# Fitting a minibinder to a PqqD family protein

## How the binder sits

The starting design is a 93-residue minibinder that lays a short strand and two helices against its target, an HPr-rel-A system PqqD family protein from unclassified Ignavibacteria.

Target sequence, possibly one domain of the protein: MTNYHLQENLAVSDSGFLFHASTGETFTVNETGKTIIKLLQQKKEKDEIFSQLVNEFDIEAGLLEKDYEDFINQLKNFSLIEVK

Starting binder: SNDEEDERELIRPNDGLLKELIDLIELAEELLEKLDEDDEETEEKKKELKKLKKAAEKYKDKDEDEFDDEEKKYIKSLIFIAKRILVKLLKKQ

Predicted structure:
């Protein structure tokens, strides 16, 4: 349905540091954001991302969907993701 | 324990010159380990990162607001070098 493509040349550290080589900009992500970024880099679809997040963080699916949508909006605000 | 704001902010811009330098160095070290190689180019990058790490450690006990203009300029030059190393490592993938 909605296809999100992370900008290329984006690196994330184990500690949640994010570097966008194309712009030189840097960011920090929390553990949930780090997991989402890594799964998006693996080209996982939303359903699969949710499965992983529910297993890992033991959060109700409704709250998790809100957090996911908020995170995607933040990535768009930082120009780190495009919607196709 | 008491990280309410950390849990709500999934992503934010990095700020703090020394913090950014340290994080860039650590990311570069992670990428170098994943490349799993023993060629001379990779070893030179490892040596360059060790020099950056030593330079950064000289400032470890200072708060971000304690740097004068010359120190900020120097730390920014180290950040520039670290970012160039990272760009090259990402191109090798």
């Amino acid at each position: 349905m909605t296809n999100y493509h992370l900008q290329e040349n984006l690196a994330v550290s184990d500690s949640g540091f994010l570097f966008h080589a194309s712009t030189g900009e840097t960011f920090t992500v929390n553990e949930t954001g780090k997991t989402i970024i890594k799964l998006l880099q693996q080209k996982k679809e939303k359903d699969e991302i949710f499965s992983q997040l529910v297993n890992e963080f033991d959060i109700e699916a409704g709250l998790l969907e809100k957090d996911y949508e908020d995170f995607i909006n933040q990535l768009k605000n930082f120009s780190l993701i495009e919607v196709k | 324990s008491n990280d309410e704001e950390d849990e709500r902010e999934l992503i934010r811009p990095n700020d703090g010159l020394l913090k950014e330098l340290i994080d860039l160095i650590e990311l570069a070290e992670e990428l170098l380990e994943k490349l799993d190689e023993d060629d001379e180019e990779t070893e030179e990058k490892k040596k360059e990162l060790k020099k950056l790490k030593k330079a950064a450690e000289k400032y470890k006990d200072k708060d971000e607001d304690e740097f004068d203009d010359e120190e900020k300029k120097y730390i920014k030059s180290l950040i520039f070098i670290a970012k160039r190393i990272l760009v090259k490592l990402l191109k090798k993938q």

The binder's residues 10 to 14 form backbone hydrogen bonds with the target's Asn30, Thr28 and Thr26. From this stretch, Ile11 reaches into a largely aromatic patch that includes the target's Phe27, Phe71 and Phe78. The binder's first and third helices cover the target's Phe17 and Phe19.

All structures and binding changes here come from a computational model, and none is measured. Each mutant is compared with the reference, the best design up to that point.

## The first helix and the paired strand

What do E20S and L27M, both in the binder's first helix, do?

Result: Predicted binding is weaker, so the starting design remains the reference. Glu20 hydrogen-bonds to the target's Thr26, a bond the shorter serine loses. Met27 keeps leucine's partners and adds the target's Val12 and Phe19, but the wider reach does not rescue the pair. Either swap could be responsible.

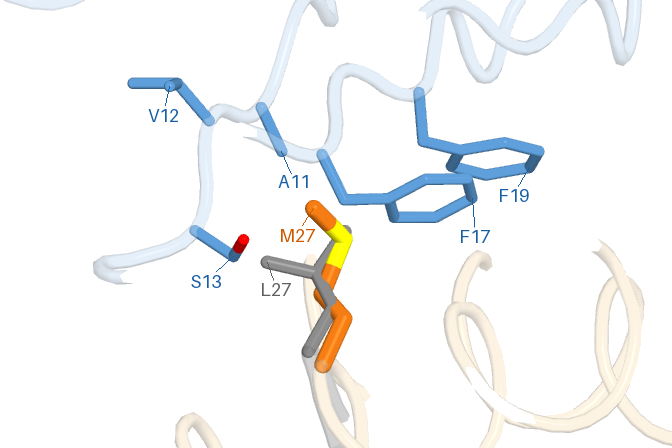
L27M beside the target's Ala11, Ser13, Phe17 and Phe19, with the old side chain gray, the new one orange and target residues blue. In every panel, a dashed line is a polar contact in that particular model; the text follows the consensus of the predictions, so the two can differ.

How about L10M, just before the strand, with V87T in the third helix?

Result: The pair is predicted to be advantageous and becomes the reference. Like leucine, Met10 bonds to the target's Asn30 through its backbone and rests against Thr32 and Phe71. Position 87 trades the target's Phe19 for Ala21. Flexible methionine may settle better, or threonine may suit the edge of the interface, but the contacts single out neither.

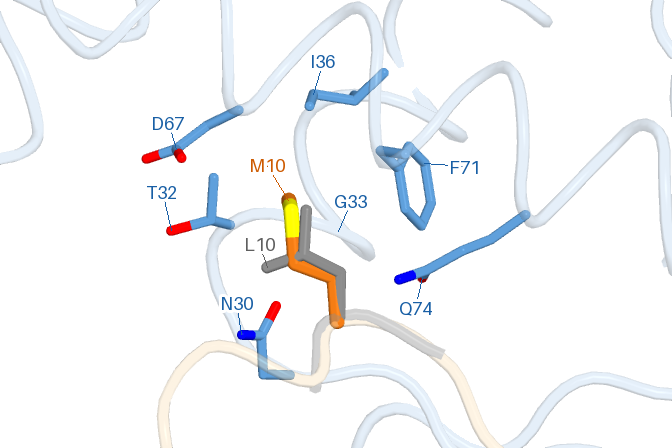
L10M near the target's Asn30, Thr32, Asp67 and Phe71.

What happens when R12A and N14A trim two side chains along the strand?

Result: This mutant scores above the reference and replaces it, so both alanines carry forward. The backbone bonds to the target's Thr28 and Thr26 survive, as they need no particular side chain. Ala14 touches the target's Phe27 in place of Phe17, which the binder's Glu20 now meets. Smaller side chains may let the strands sit more snugly.

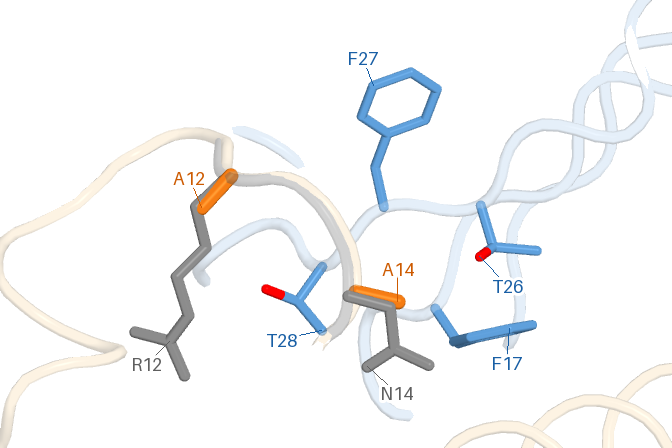
R12A and N14A opposite the target's Phe17, Thr26, Phe27 and Thr28.

Does I11F in the strand, paired with D23N in the first helix, change things?

Result: Both swaps are predicted to be tolerated, with no gain, and the reference stands. Phe11 gives up the target's Val29 but reaches Leu75 and Leu80, suggesting that the patch has room for a nonpolar ring. Asn23 lies against the target's Phe17, as aspartate does.

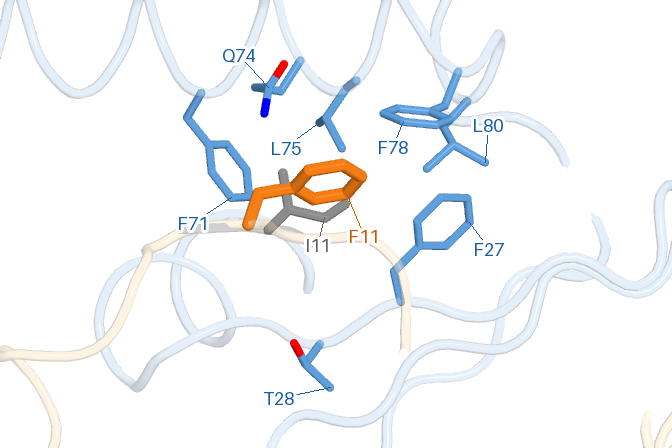
I11F among the target's Phe27, Phe71, Leu75, Phe78 and Leu80.

## Around the target's Phe17 and Phe19

Next is A14L, just after the strand, with L90N in the third helix. How does it fare?

Result: The predicted effect is negative, and neither swap is kept. Leu14 adds contacts with the target's Phe17 and Thr28, while the binder's Glu20 loses Phe17, possibly through crowding. Polar Asn90 retains the target's Asn9 but leaves Ala11 and Phe19. Losing that nonpolar cover could also explain the drop.

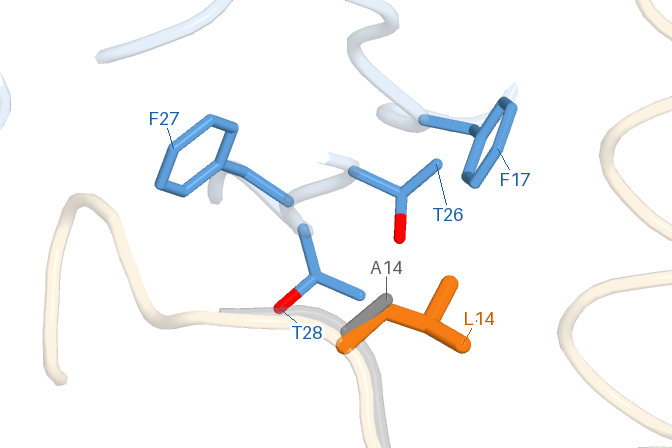
A14L next to the target's Phe17, Thr26, Phe27 and Thr28.

What if D23N is combined with L86V in the third helix?

Result: Predicted binding is essentially unchanged. Asn23 still meets the target's Phe17 and the smaller Val86 still meets Phe19, although the binder's Leu27 and Leu90 slip off those respective rings. With D23N neutral in both its pairings, the charge at position 23 appears dispensable.

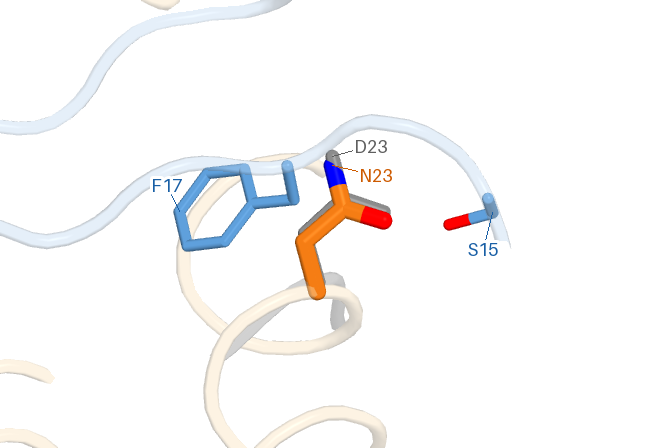
D23N with the target's Ser15 and Phe17.

Do L31I in the first helix and E37K in the following loop matter?

Result: The mutant scores level with the reference. Either side chain at position 31 only grazes the target's Ala11, and position 37 makes no lasting contact. That distance from the target probably explains why even a charge reversal goes unnoticed.

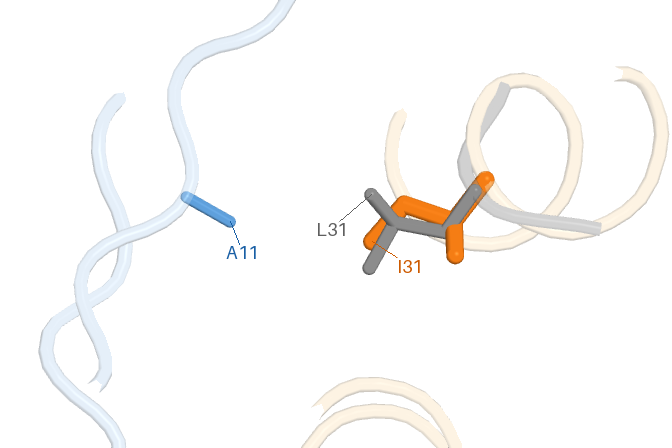
L31I near the target's Ala11.

## The N-terminal stretch and the tip of the third helix

What comes of I11Y together with L90H?

Result: By the model, this mutant is far less likely to bind, and it is set aside. Tyr11 leaves the aromatic patch and pairs with the target's Thr28. The binder's Glu9 takes over Met10's backbone bond to the target's Asn30, so the strand seems to have slipped out of register. Since phenylalanine fits here, tyrosine's hydroxyl is a plausible culprit: burying a polar group without a partner is costly. However, His90 may share the blame, as it loses the target's Phe19 while bonding to the backbone of Glu8.

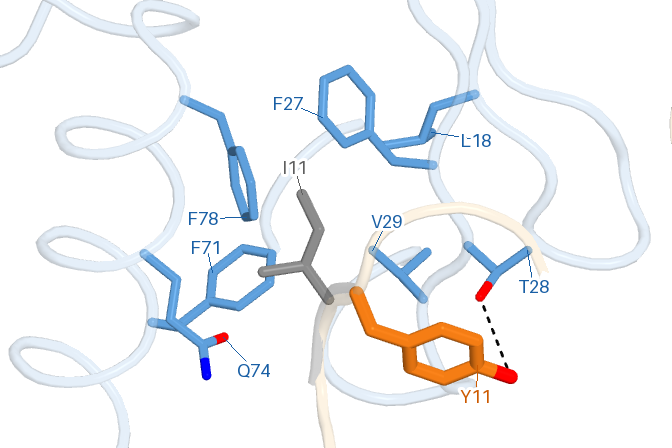
I11Y with the target's Phe27, Thr28, Val29, Phe71 and Phe78.

And D6L with E9D, in the loop leading into the strand?

Result: The predicted effect is neutral. Both original residues only brush the target's Asn30. Leu6 finds the target's Ile59 and Asp67, while Asp9 skims Gln74. The new packing earns nothing apparent, perhaps because a flexible loop pays a price for settling down.

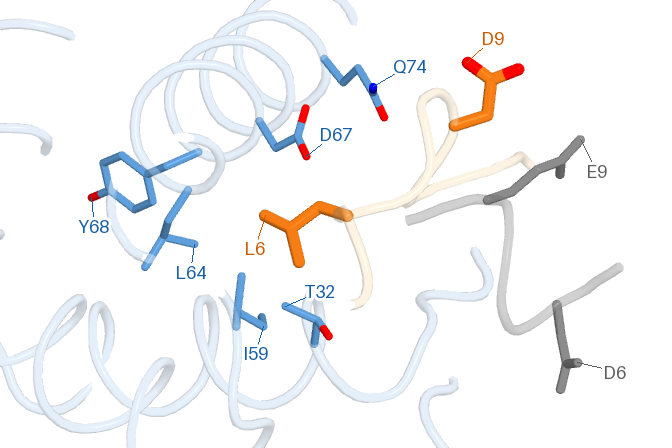
D6L and E9D, with the old binder laid onto the new pose, near the target's Ile59, Asp67 and Gln74.

How does the model treat E26H in the first helix plus L90W?

Result: The pair is predicted to be tolerated, and the reference stays. Glu26 hardly reaches the target's Ser15, so histidine's lack of contact gives up little. Trp90 hydrogen-bonds to the target's Asn9 and spreads over Leu10, Ala11 and Ala21, though it leaves Phe19. Its broad ring may compensate for that loss.

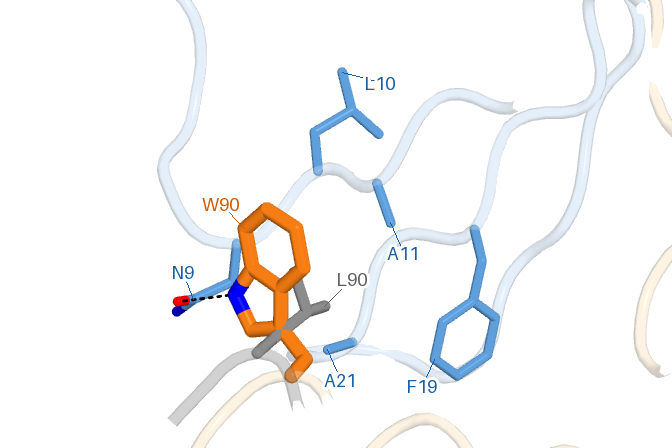
L90W beside the target's Asn9, Leu10, Ala11, Phe19 and Ala21.

What about two tyrosines, M10Y and E26Y?

Result: Predicted binding is about the same. Met10 in the reference touches the target's Asn30, Thr32, Asp67 and Phe71. Tyr10 keeps these and adds hydrogen bonds to Asp67 and, through its backbone, Gln74. Such bonds may merely replace ones made with water. Tyr26 stays clear of the target.

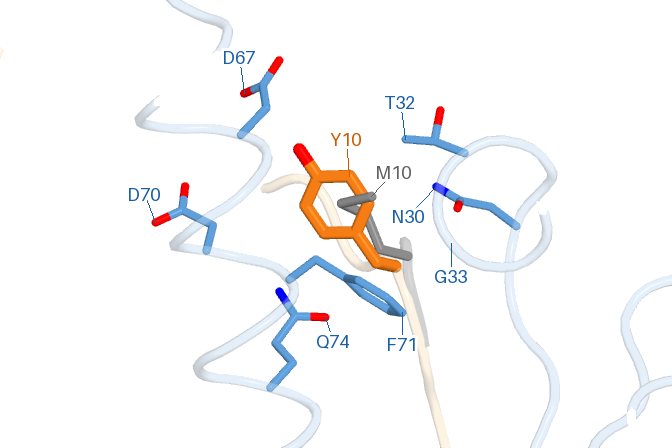
M10Y near the target's Asn30, Thr32, Asp67, Phe71 and Gln74.

## The aromatic patch and the third helix

How does I11F behave alongside L90I?

Result: The mutant scores neither above nor below the reference. Phe11 again exchanges the target's Val29 for Leu75 and Leu80. Ile90 preserves leucine's contacts with the target's Asn9, Ala11 and Phe19, as suits a side chain of the same size and oiliness.

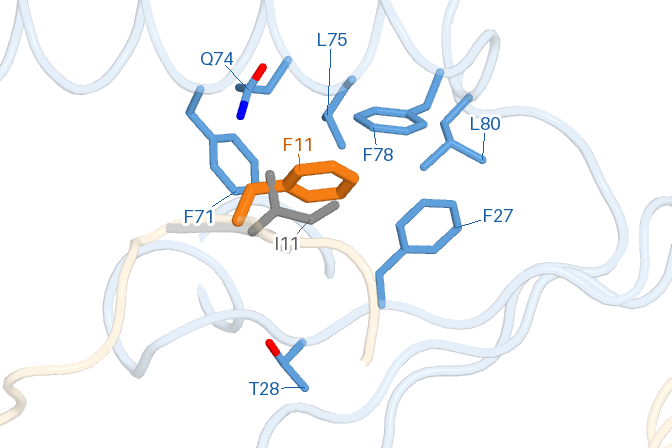
I11F within reach of the target's Phe27, Phe71, Leu75, Phe78 and Leu80.

What do two methionines, I11M and L27M, bring?

Result: The combination is predicted to be damaging and is dropped. Met11 stays in the aromatic patch and adds the target's Leu75. Met27 again extends to the target's Val12 and Phe19. Both mutants containing L27M fall behind, hinting that leucine's compact shape fits better, though that swap is never tested alone.

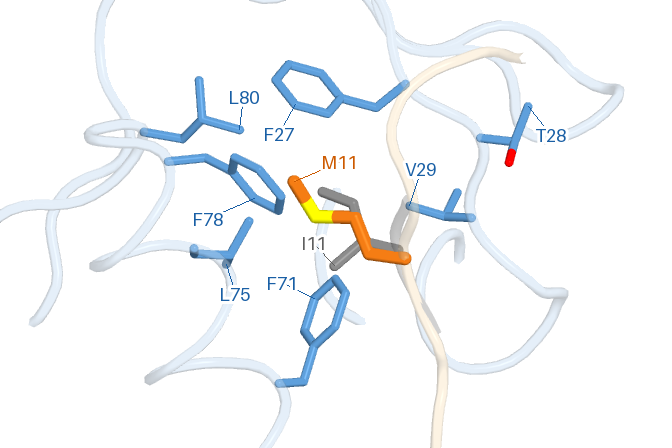
I11M among the target's Phe27, Val29, Phe71, Leu75 and Phe78.

Where does E9Q lead when joined by K83W in the third helix?

Result: Predicted binding is much weaker, and the reference holds. Gln9 remains as peripheral as glutamate, which points toward position 83. Lysine there lays its chain on the target's Phe19 and hydrogen-bonds to the backbone of Gly24. Tryptophan keeps Phe19 but bonds to the backbone of Ala21 instead. The binder's Glu20 and Thr87 also lose the target's Phe17 and Ala21, respectively, as though the bulky ring shifts the helices.

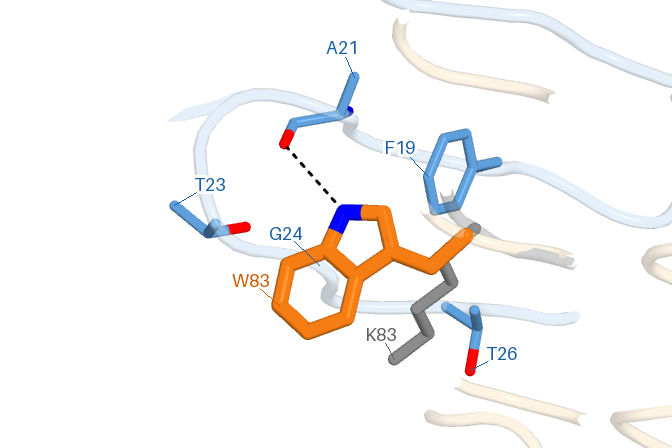
K83W beside the target's Phe19, Ala21 and Gly24.

What follows from D6Q in the opening loop and I11V in the strand?

Result: Both are predicted to be tolerated, without benefit. Gln6 makes no stable contact, where aspartate has little to lose. Val11, though smaller, retains all of isoleucine's partners and also touches the target's Leu75, so a short branched side chain seems sufficient.

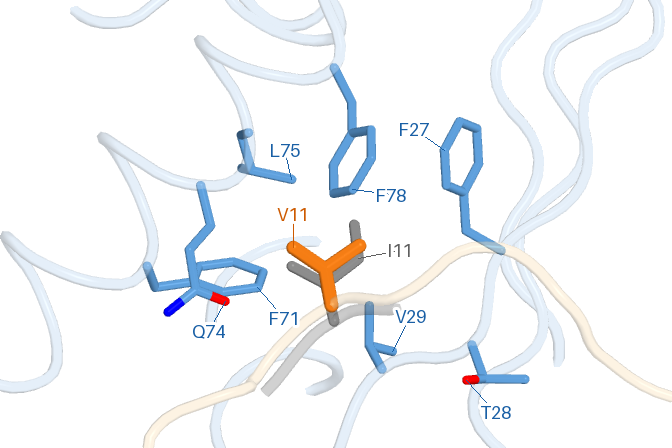
I11V against the target's Phe27, Val29, Phe71 and Phe78.

Does I11L with L90M shift the balance?

Result: The predicted effect is negligible. Leu11 covers isoleucine's footprint plus the target's Leu75. Met90 keeps leucine's partners and adds the target's Leu10 and Ala21. Both sites stay nonpolar, and the extra contacts bring no evident reward.

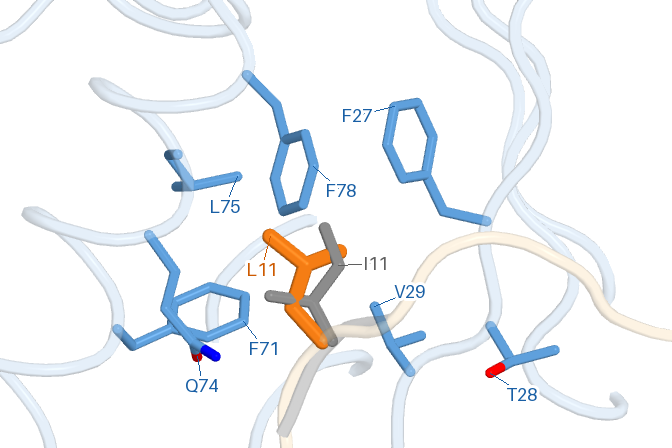
I11L facing the target's Phe27, Val29, Phe71, Leu75 and Phe78.

What is the effect of A14E with K83Y?

Result: This mutant scores below the reference and is not kept. Glu14 holds its backbone bond to the target's Thr26 but exchanges Phe27 for Phe17, placing a charge beside a nonpolar ring. Tyr83 stays on the target's Phe19 but, like tryptophan, loses the Gly24 bond. Either change could account for the decline.

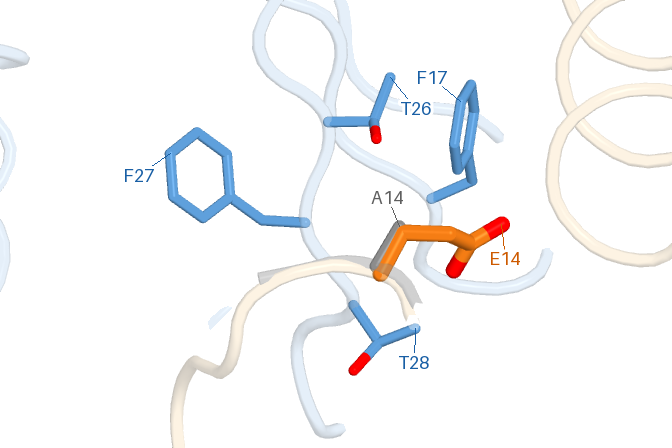
A14E near the target's Phe17, Thr26, Phe27 and Thr28.

## The whole interface

The best design overall carries L10M, R12A, N14A and V87T. Its predicted binding is stronger than that of the starting design, and the model is confident in its interface.

Final binder: SNDEEDEREMIAPADGLLKELIDLIELAEELLEKLDEDDEETEEKKKELKKLKKAAEKYKDKDEDEFDDEEKKYIKSLIFIAKRILTKLLKKQ

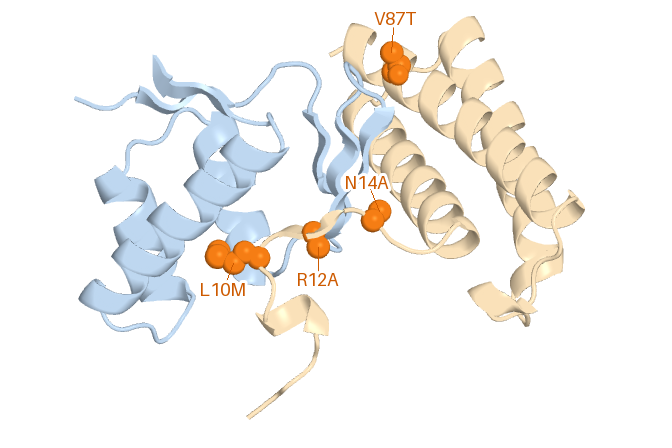
The final complex, with the target pale blue, the binder pale orange and side chains that differ from the start shown as orange spheres.

## What this target wants

The predictions favor a binder strand that stays in register with the target's Thr26, Thr28 and Asn30. Alanines at binder positions 12 and 14 suit it, while mutants with leucine or glutamate at 14 fall behind. Position 10 accepts methionine or tyrosine. Position 11 wants a nonpolar side chain for the aromatic patch: isoleucine, valine, leucine and phenylalanine all serve, but tyrosine looks risky.

On the helices, the predictions favor keeping Glu20 bonded to the target's Thr26, Leu24 and Leu27 over its Phe17, and Lys83 bonded to its Gly24 backbone. Binder position 86 takes leucine or valine, Thr87 sits by the target's Ala21, and position 90 does best with a hydrophobic residue. Methionine at 27, aromatic rings at 83, and asparagine or histidine at 90 are best avoided, although every swap is tested with a partner, so these attributions remain inferences.